Mutating a minibinder against a bacterial HIT family protein

The target is a bacterial HIT family protein: MQRDQSCVFCQIVAGDTPCFKIFEDADNLGFLDIFPNTEGFSVIVPKEHHRSDFSLAPEATVTSLVKAARQLAAKIAAAYEDVDRCAVVMEGMMIDHLHAKVIPLHRTAGEEPSPDEKHTARGDEYFEAYPGYITTKIMSRMADQDHLAAVAGKINAAGD

The starting binder is: SNDLNRDFLIYLIEGLKPFISDKDFERLYKRAKKIQDSDGEIDITDEEFNEAQDKVRDIQDNPGGDREDFVDDLFDFLAKF

Computed backbone of the complex, before any changes:
């Protein structure tokens, strides 16, 4: 299995760095982003290290990752009454380990999105509700760790 | 609680990889990893974590001649632990 010891996602997979785990199958691990711009913003990664440009990753690895992301997206939507669906994004510009971001779209089940539900400070944008677009820009401060643990607990309970 | 601050310093350093030389990345990463591996002997307060994060942003926001000074400042900060 390919690993890179200077890669934070490899260290999470190895158990050397903690994470707020919300999904795991034989080949993939999913966990909460610790700088989320909306609640439940998550990352899912292959356990094997591949560079982050998904167009260059092995097709079987990308296929396995996308299947896992689909399952995680459904699990998150089940955990949140206000989430109709999640967006899935494979960008990969900051951490060079193949990954998909799974982004809950809050206040989309039964209500129209509202762009007025955005919190801004220090150039950051945090979204209580889906504003009609996706950004992957992380917050400049880490989320509260007890809150992240509670979100992970909520999502993990919904999958069963 | 925020007792994982020590463990999450390497996230901050990973975010620098596209902005700094491999040599600077390796020295910062090695120091952050040593703090992480301290087996609970070193505690990083929220204020200290936020200070490290601000210094990371100083590096990211300053591509000119001052960047090396900001890298050294972050290293010196981490070296205190």
């Amino acid at each position: 299995m390919q690993r890179d010891q200077s890669c934070v996602f490899c260290q999470i997979v190895a158990g050397d760095t903690p994470c707020f785990k919300i999904f795991e199958d034989a080949d993939n691990l999913g966990f909460l982003d610790i700088f989320p711009n909306t609640e439940g913003f998550s990352v899912i990664v292959p356990k094997e290290h591949h560079r982050s440009d998904f167009s260059l990753a092995p097709e079987a690895t990308v296929t396995s990752l996308v299947k896992a992301a689909r399952q995680l997206a459904a699990k998150i939507a089940a955990a949140y009454e206000d989430v109709d669906r999640c967006a899935v994004v494979m960008e990969g510009m900051m951490i060079d380990h193949l990954h998909a971001k799974v982004i809950p779209l809050h206040r989309t089940a039964g209500e129209e999105p509202s762009p007025d539900e955005k919190h801004t400070a220090r150039g950051d944008e945090y979204f209580e509700a889906y504003p009609g677009y996706i950004t992957t820009k992380i917050m400049s401060r880490m989320a509260d760790q007890d809150h992240l643990a509670a979100v992970a607990g909520k999502i993990n309970a919904a999958g069963d | 609680s925020n007792d994982l601050n020590r463990d999450f310093l390497i996230y901050l350093i990973e975010g620098l990889k596209p902005f700094i030389s491999d040599k600077d990345f390796e020295r910062l990463y090695k120091r952050a990893k040593k703090i992480q591996d301290s087996d609970g002997e070193i505690d990083i307060t929220d204020e200290e974590f936020n200070e490290a994060q601000d210094k990371v942003r100083d590096i990211q926001d300053n591509p000119g001649g001052d960047r090396e000074d900001f890298v050294d400042d972050l290293f010196d900060f981490l070296a205190k632990f």

All structures here are computed, and binding outcomes are in silico predictions based on a model's interface score, not measurements.

The starting design is the first incumbent, the best so far, on which a mutant is built and against which it is judged. Its loop residue P18 rests against target M94. What does P18Q do?

Prediction: Computed binding goes up, and this mutant becomes the incumbent. Q18 lies against target M93 and hydrogen bonds to its backbone, something proline's side chain cannot do, which probably explains the gain.

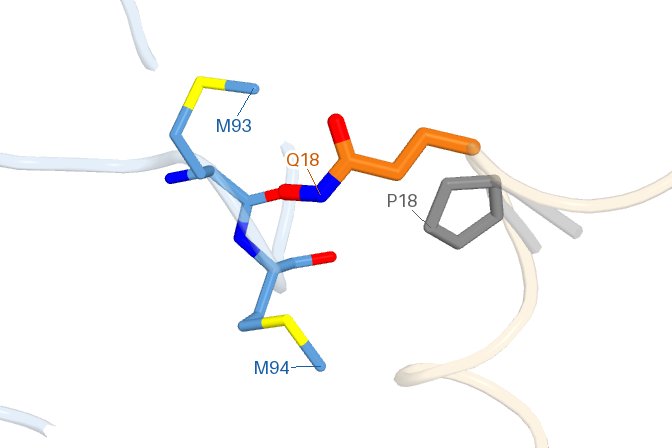
P18Q with target M93 and M94; in all close-ups the old side chain is gray, the new one orange and target residues blue. Throughout, dashed lines are the polar contacts of just the one model drawn; the text follows the consensus of the predictions, so the two can differ.

In the binder's third helix, D54 forms a salt bridge with target R141. How does D54H fare?

Prediction: The modelled interaction gets much weaker. H54 touches target S140, but the salt bridge is gone. A largely neutral histidine is presumably a poor partner for the positive arginine.

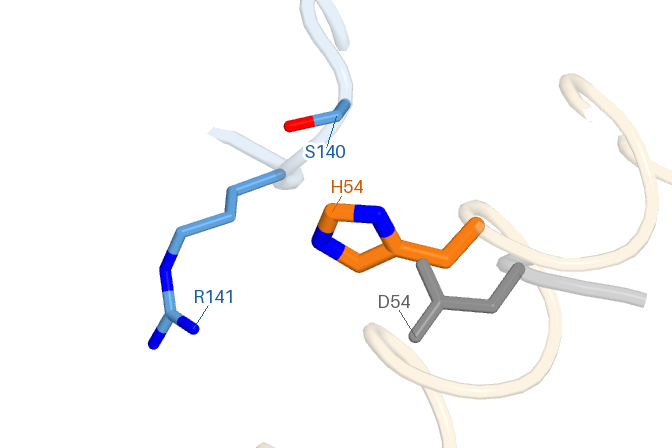
D54H with target S140 and R141.

Binder P3 would replace a loop aspartate that grazes target Q145, and S14 a first-helix glutamate lying against target V8 and I95. What comes of D3P+E14S?

Prediction: The pair is superior by the score and is carried forward. P3 settles against Q145, while S14 keeps the contacts with V8 and I95. A stiffer loop or less charge beside greasy residues could help, but neither mutation can be credited alone.

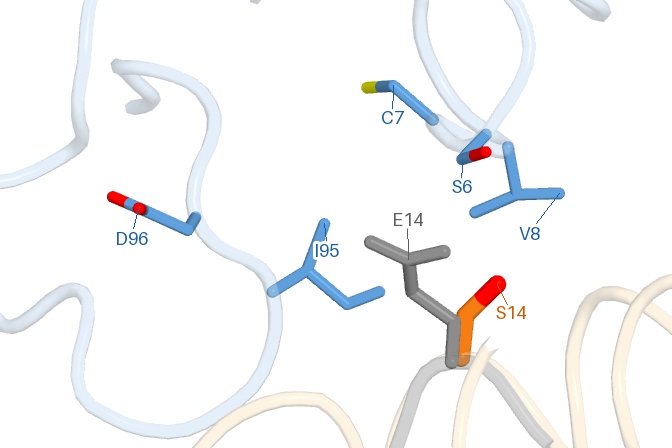
E14S with target S6, C7, V8, I95 and D96.

E26, in the binder's second helix, only brushes target S6. Does E26N matter?

Prediction: Computed binding is essentially unchanged, so the incumbent stays. N26 is just as marginal a contact, suggesting that little depends on this charge.

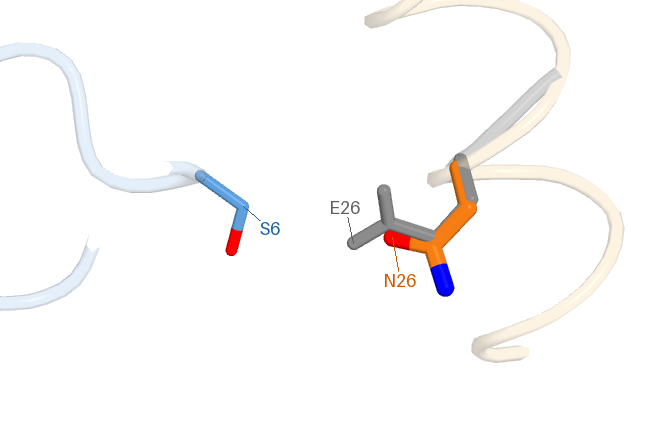
E26N with target S6.

The binder's first helix sets I10 against target V8 and T17. What happens with I10S?

Prediction: This mutant is far inferior by the score. S10 scarcely reaches either residue, and binder L4 loses its hold on target P18 and Q145. Isoleucine's nonpolar bulk seems to help seat the helix.

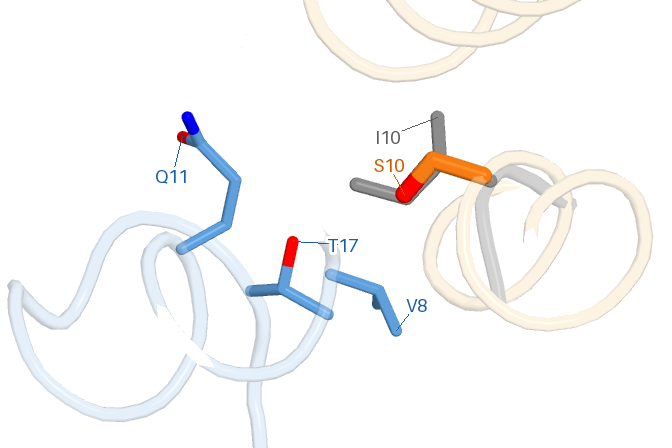
I10S with target V8, Q11 and T17.

Just before that helix, binder L4 touches target P18 and Q145 and hydrogen bonds to Q145 through its backbone. What is the effect of L4Y?

Prediction: The modelled interaction gets stronger, making this the new incumbent. Y4 preserves those contacts and also reaches target F20. The larger ring likely covers more of this hydrophobic patch.

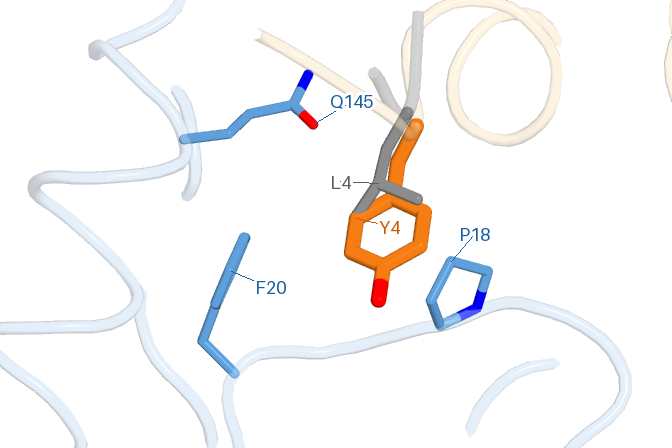
L4Y with target P18, F20 and Q145.

Y29, in the binder's second helix, leans on target S6. Q53, in the third, lies against target F35, S140 and R141 and hydrogen bonds to the backbone of M139, S140 and M142. How does Y29E+Q53E compare?

Prediction: Computed binding drops sharply, and the model cannot place the binder with confidence, so no new contacts can be read. Glutamate lacks both tyrosine's ring and glutamine's hydrogen-bond donor, and either loss could be responsible.

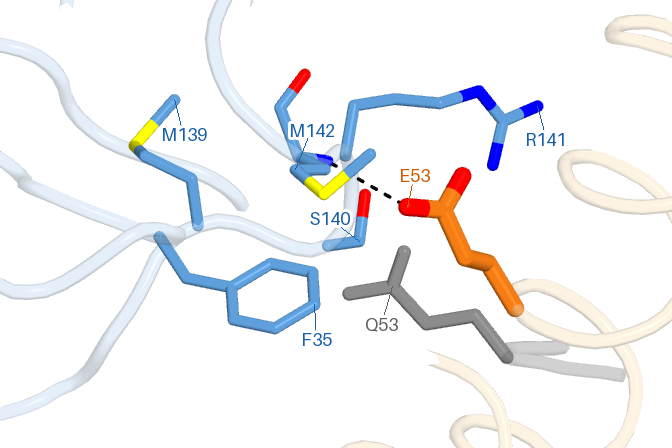
Q53E with target F35, M139, S140, R141 and M142.

Binder Y4 touches target P18, F20 and Q145, while F8 in the first helix nestles among target T17, P18, F20, I34, M142 and Q145. What does Y4W+F8S bring?

Prediction: By the score, the mutant is greatly inferior. W4 extends to I34 and M142, but S8 barely meets them, and binder S1 and N2 lose contacts with target D146 and Q145. Removing the F8 ring is a plausible cause, though the two mutations are not separated here.

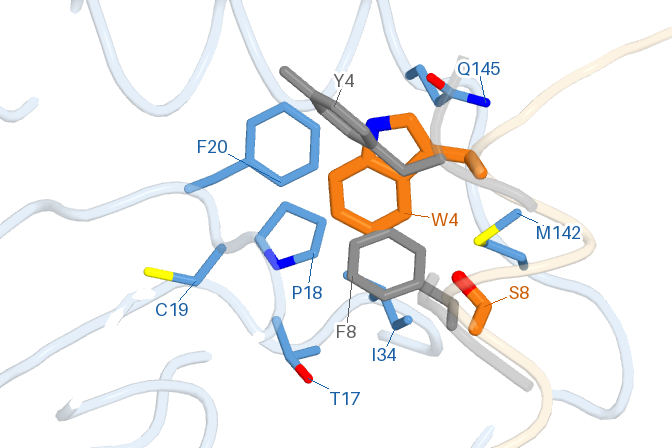
Y4W+F8S with target T17, P18, C19, F20, I34, M142 and Q145.

G15, in the binder's first helix, makes only glancing contact with target M94. What follows from G15M?

Prediction: Computed binding rises, and M15 joins the incumbent. It fits against target F35, M94, I95 and I138, while binder Y11 gains contact with target F9 and F35. A nonpolar side chain probably fills space that glycine leaves empty, and may also steady the helix.

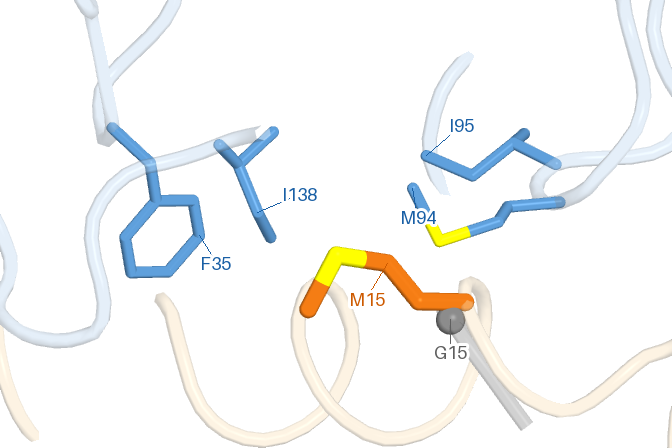
G15M with target F35, M94, I95 and I138.

Binder F8 still sits among target T17, P18, F20, I34, M142 and Q145. How does F8L perform?

Prediction: The modelled interaction weakens greatly. L8 retains P18, I34 and M142 but lets go of the rest, and the binder's N-terminal loop loses hydrogen bonds to target Q145 and D146. Hydrophobicity alone appears insufficient, and the site seems to need the broad aromatic ring.

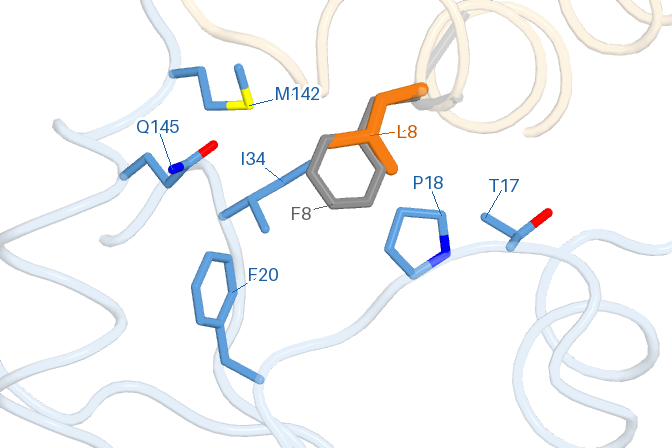
F8L with target T17, P18, F20, I34, M142 and Q145.

In the first helix, binder S14 touches target V8 and I95 and hydrogen bonds to the V8 backbone. What does S14L change?

Prediction: Computed binding goes down steeply. L14 touches only V8, without the hydrogen bond, and the binder's N-terminal loop also loses contacts. Since the longer glutamate was accommodated earlier, leucine's branched shape or lack of polarity is a likelier problem than length.

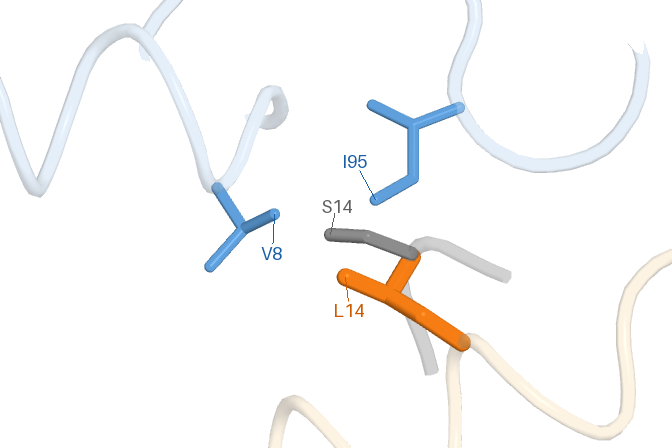
S14L with target V8 and I95.

At the binder's N-terminus, the backbone of S1 hydrogen bonds to target D146. Does S1H make a difference?

Prediction: The two are about level by the score, and S1 is retained. H1 makes the same backbone bond, which presumably depends little on the side chain.

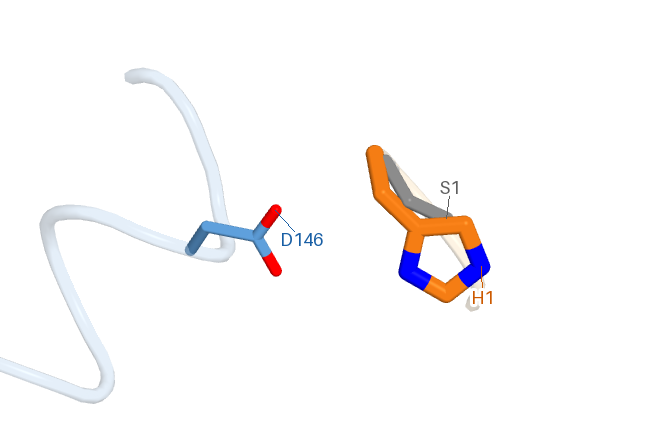
S1H with target D146.

N50, in the binder's third helix, rests on target R141. What is the result of N50K?

Prediction: The mutant is inferior by the score. K50 finds no stable contact with the target, perhaps because the arginine repels its positive charge.

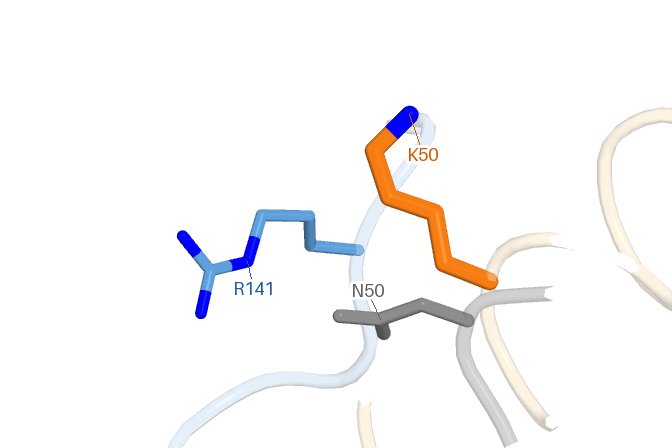
N50K with target R141.

Binder Y29 lies against target S6 and hydrogen bonds to the backbone of target Q5. How does Y29H turn out?

Prediction: The modelled interaction gets weaker. H29 still touches S6 and hydrogen bonds to its backbone and to target Q11, but binder I10, S14 and K17 each lose a contact. The shorter ring may shift the binder's seating, although the local contacts do not explain the decline.

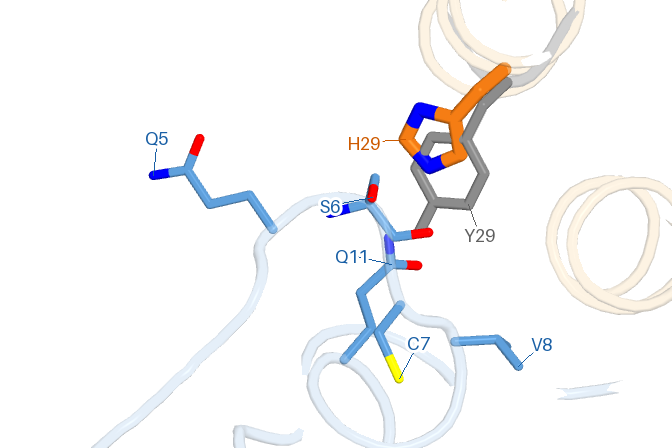
Y29H with target Q5, S6, C7, V8 and Q11.

Binder M15 is in contact with target F35, M94, I95 and I138. What does M15V do?

Prediction: Computed binding holds about steady, and the incumbent keeps M15. V15 touches only M94 and I138, so a modest nonpolar side chain apparently supplies most of the advantage over glycine.

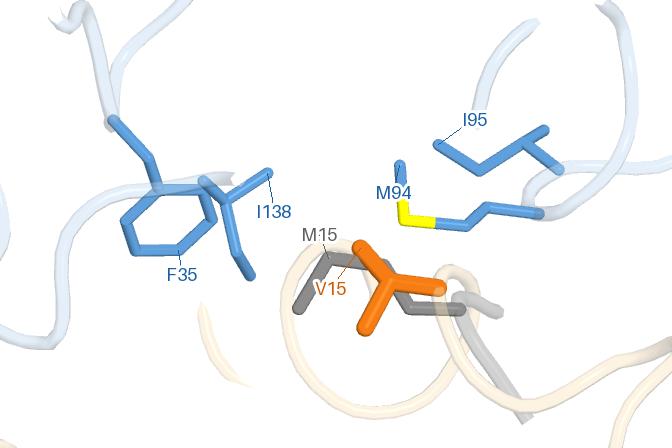
M15V with target F35, M94, I95 and I138.

The best design overall carries D3P+L4Y+E14S+G15M+P18Q. It is far superior to the start by the score, and its interface is modelled with confidence.

Its sequence is: SNPYNRDFLIYLISMLKQFISDKDFERLYKRAKKIQDSDGEIDITDEEFNEAQDKVRDIQDNPGGDREDFVDDLFDFLAKF

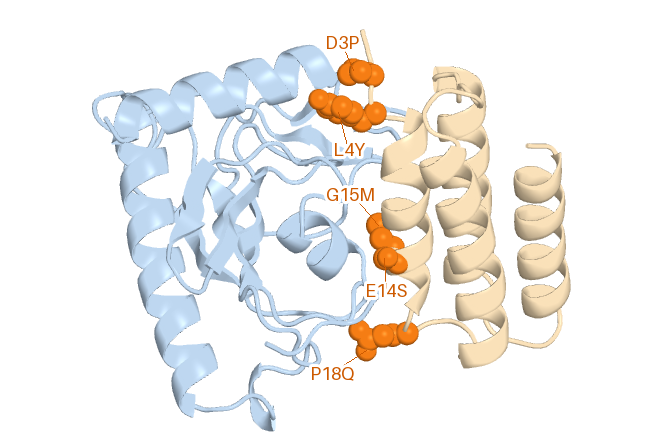
The final complex, with the target pale blue, the binder pale orange and side chains that differ from the start as orange spheres.

The predictions favor a binder whose first helix and preceding loop cover the target's hydrophobic patches. That means phenylalanine at binder position 8 and tyrosine at 4 near target P18 and F20, isoleucine at 10 against target V8, and methionine or valine at 15 by target M94 and I138. Binder Y11 also makes broad contact, though it was never mutated.

Around this core, the predictions favor well-placed polar groups: serine at binder position 14 by the target V8 backbone, glutamine at 18 by the target's G92–M94 loop, and aspartate at 54 with neutral asparagine at 50 facing target R141. Tyrosine is preferred to histidine at 29, while positions 1 and 26 tolerate the swaps tried. The changes to avoid are shrinking binder residue 8 or 10, placing leucine at 14, breaking the salt bridge to R141 or putting lysine beside it, and introducing glutamate at 29 and 53 together.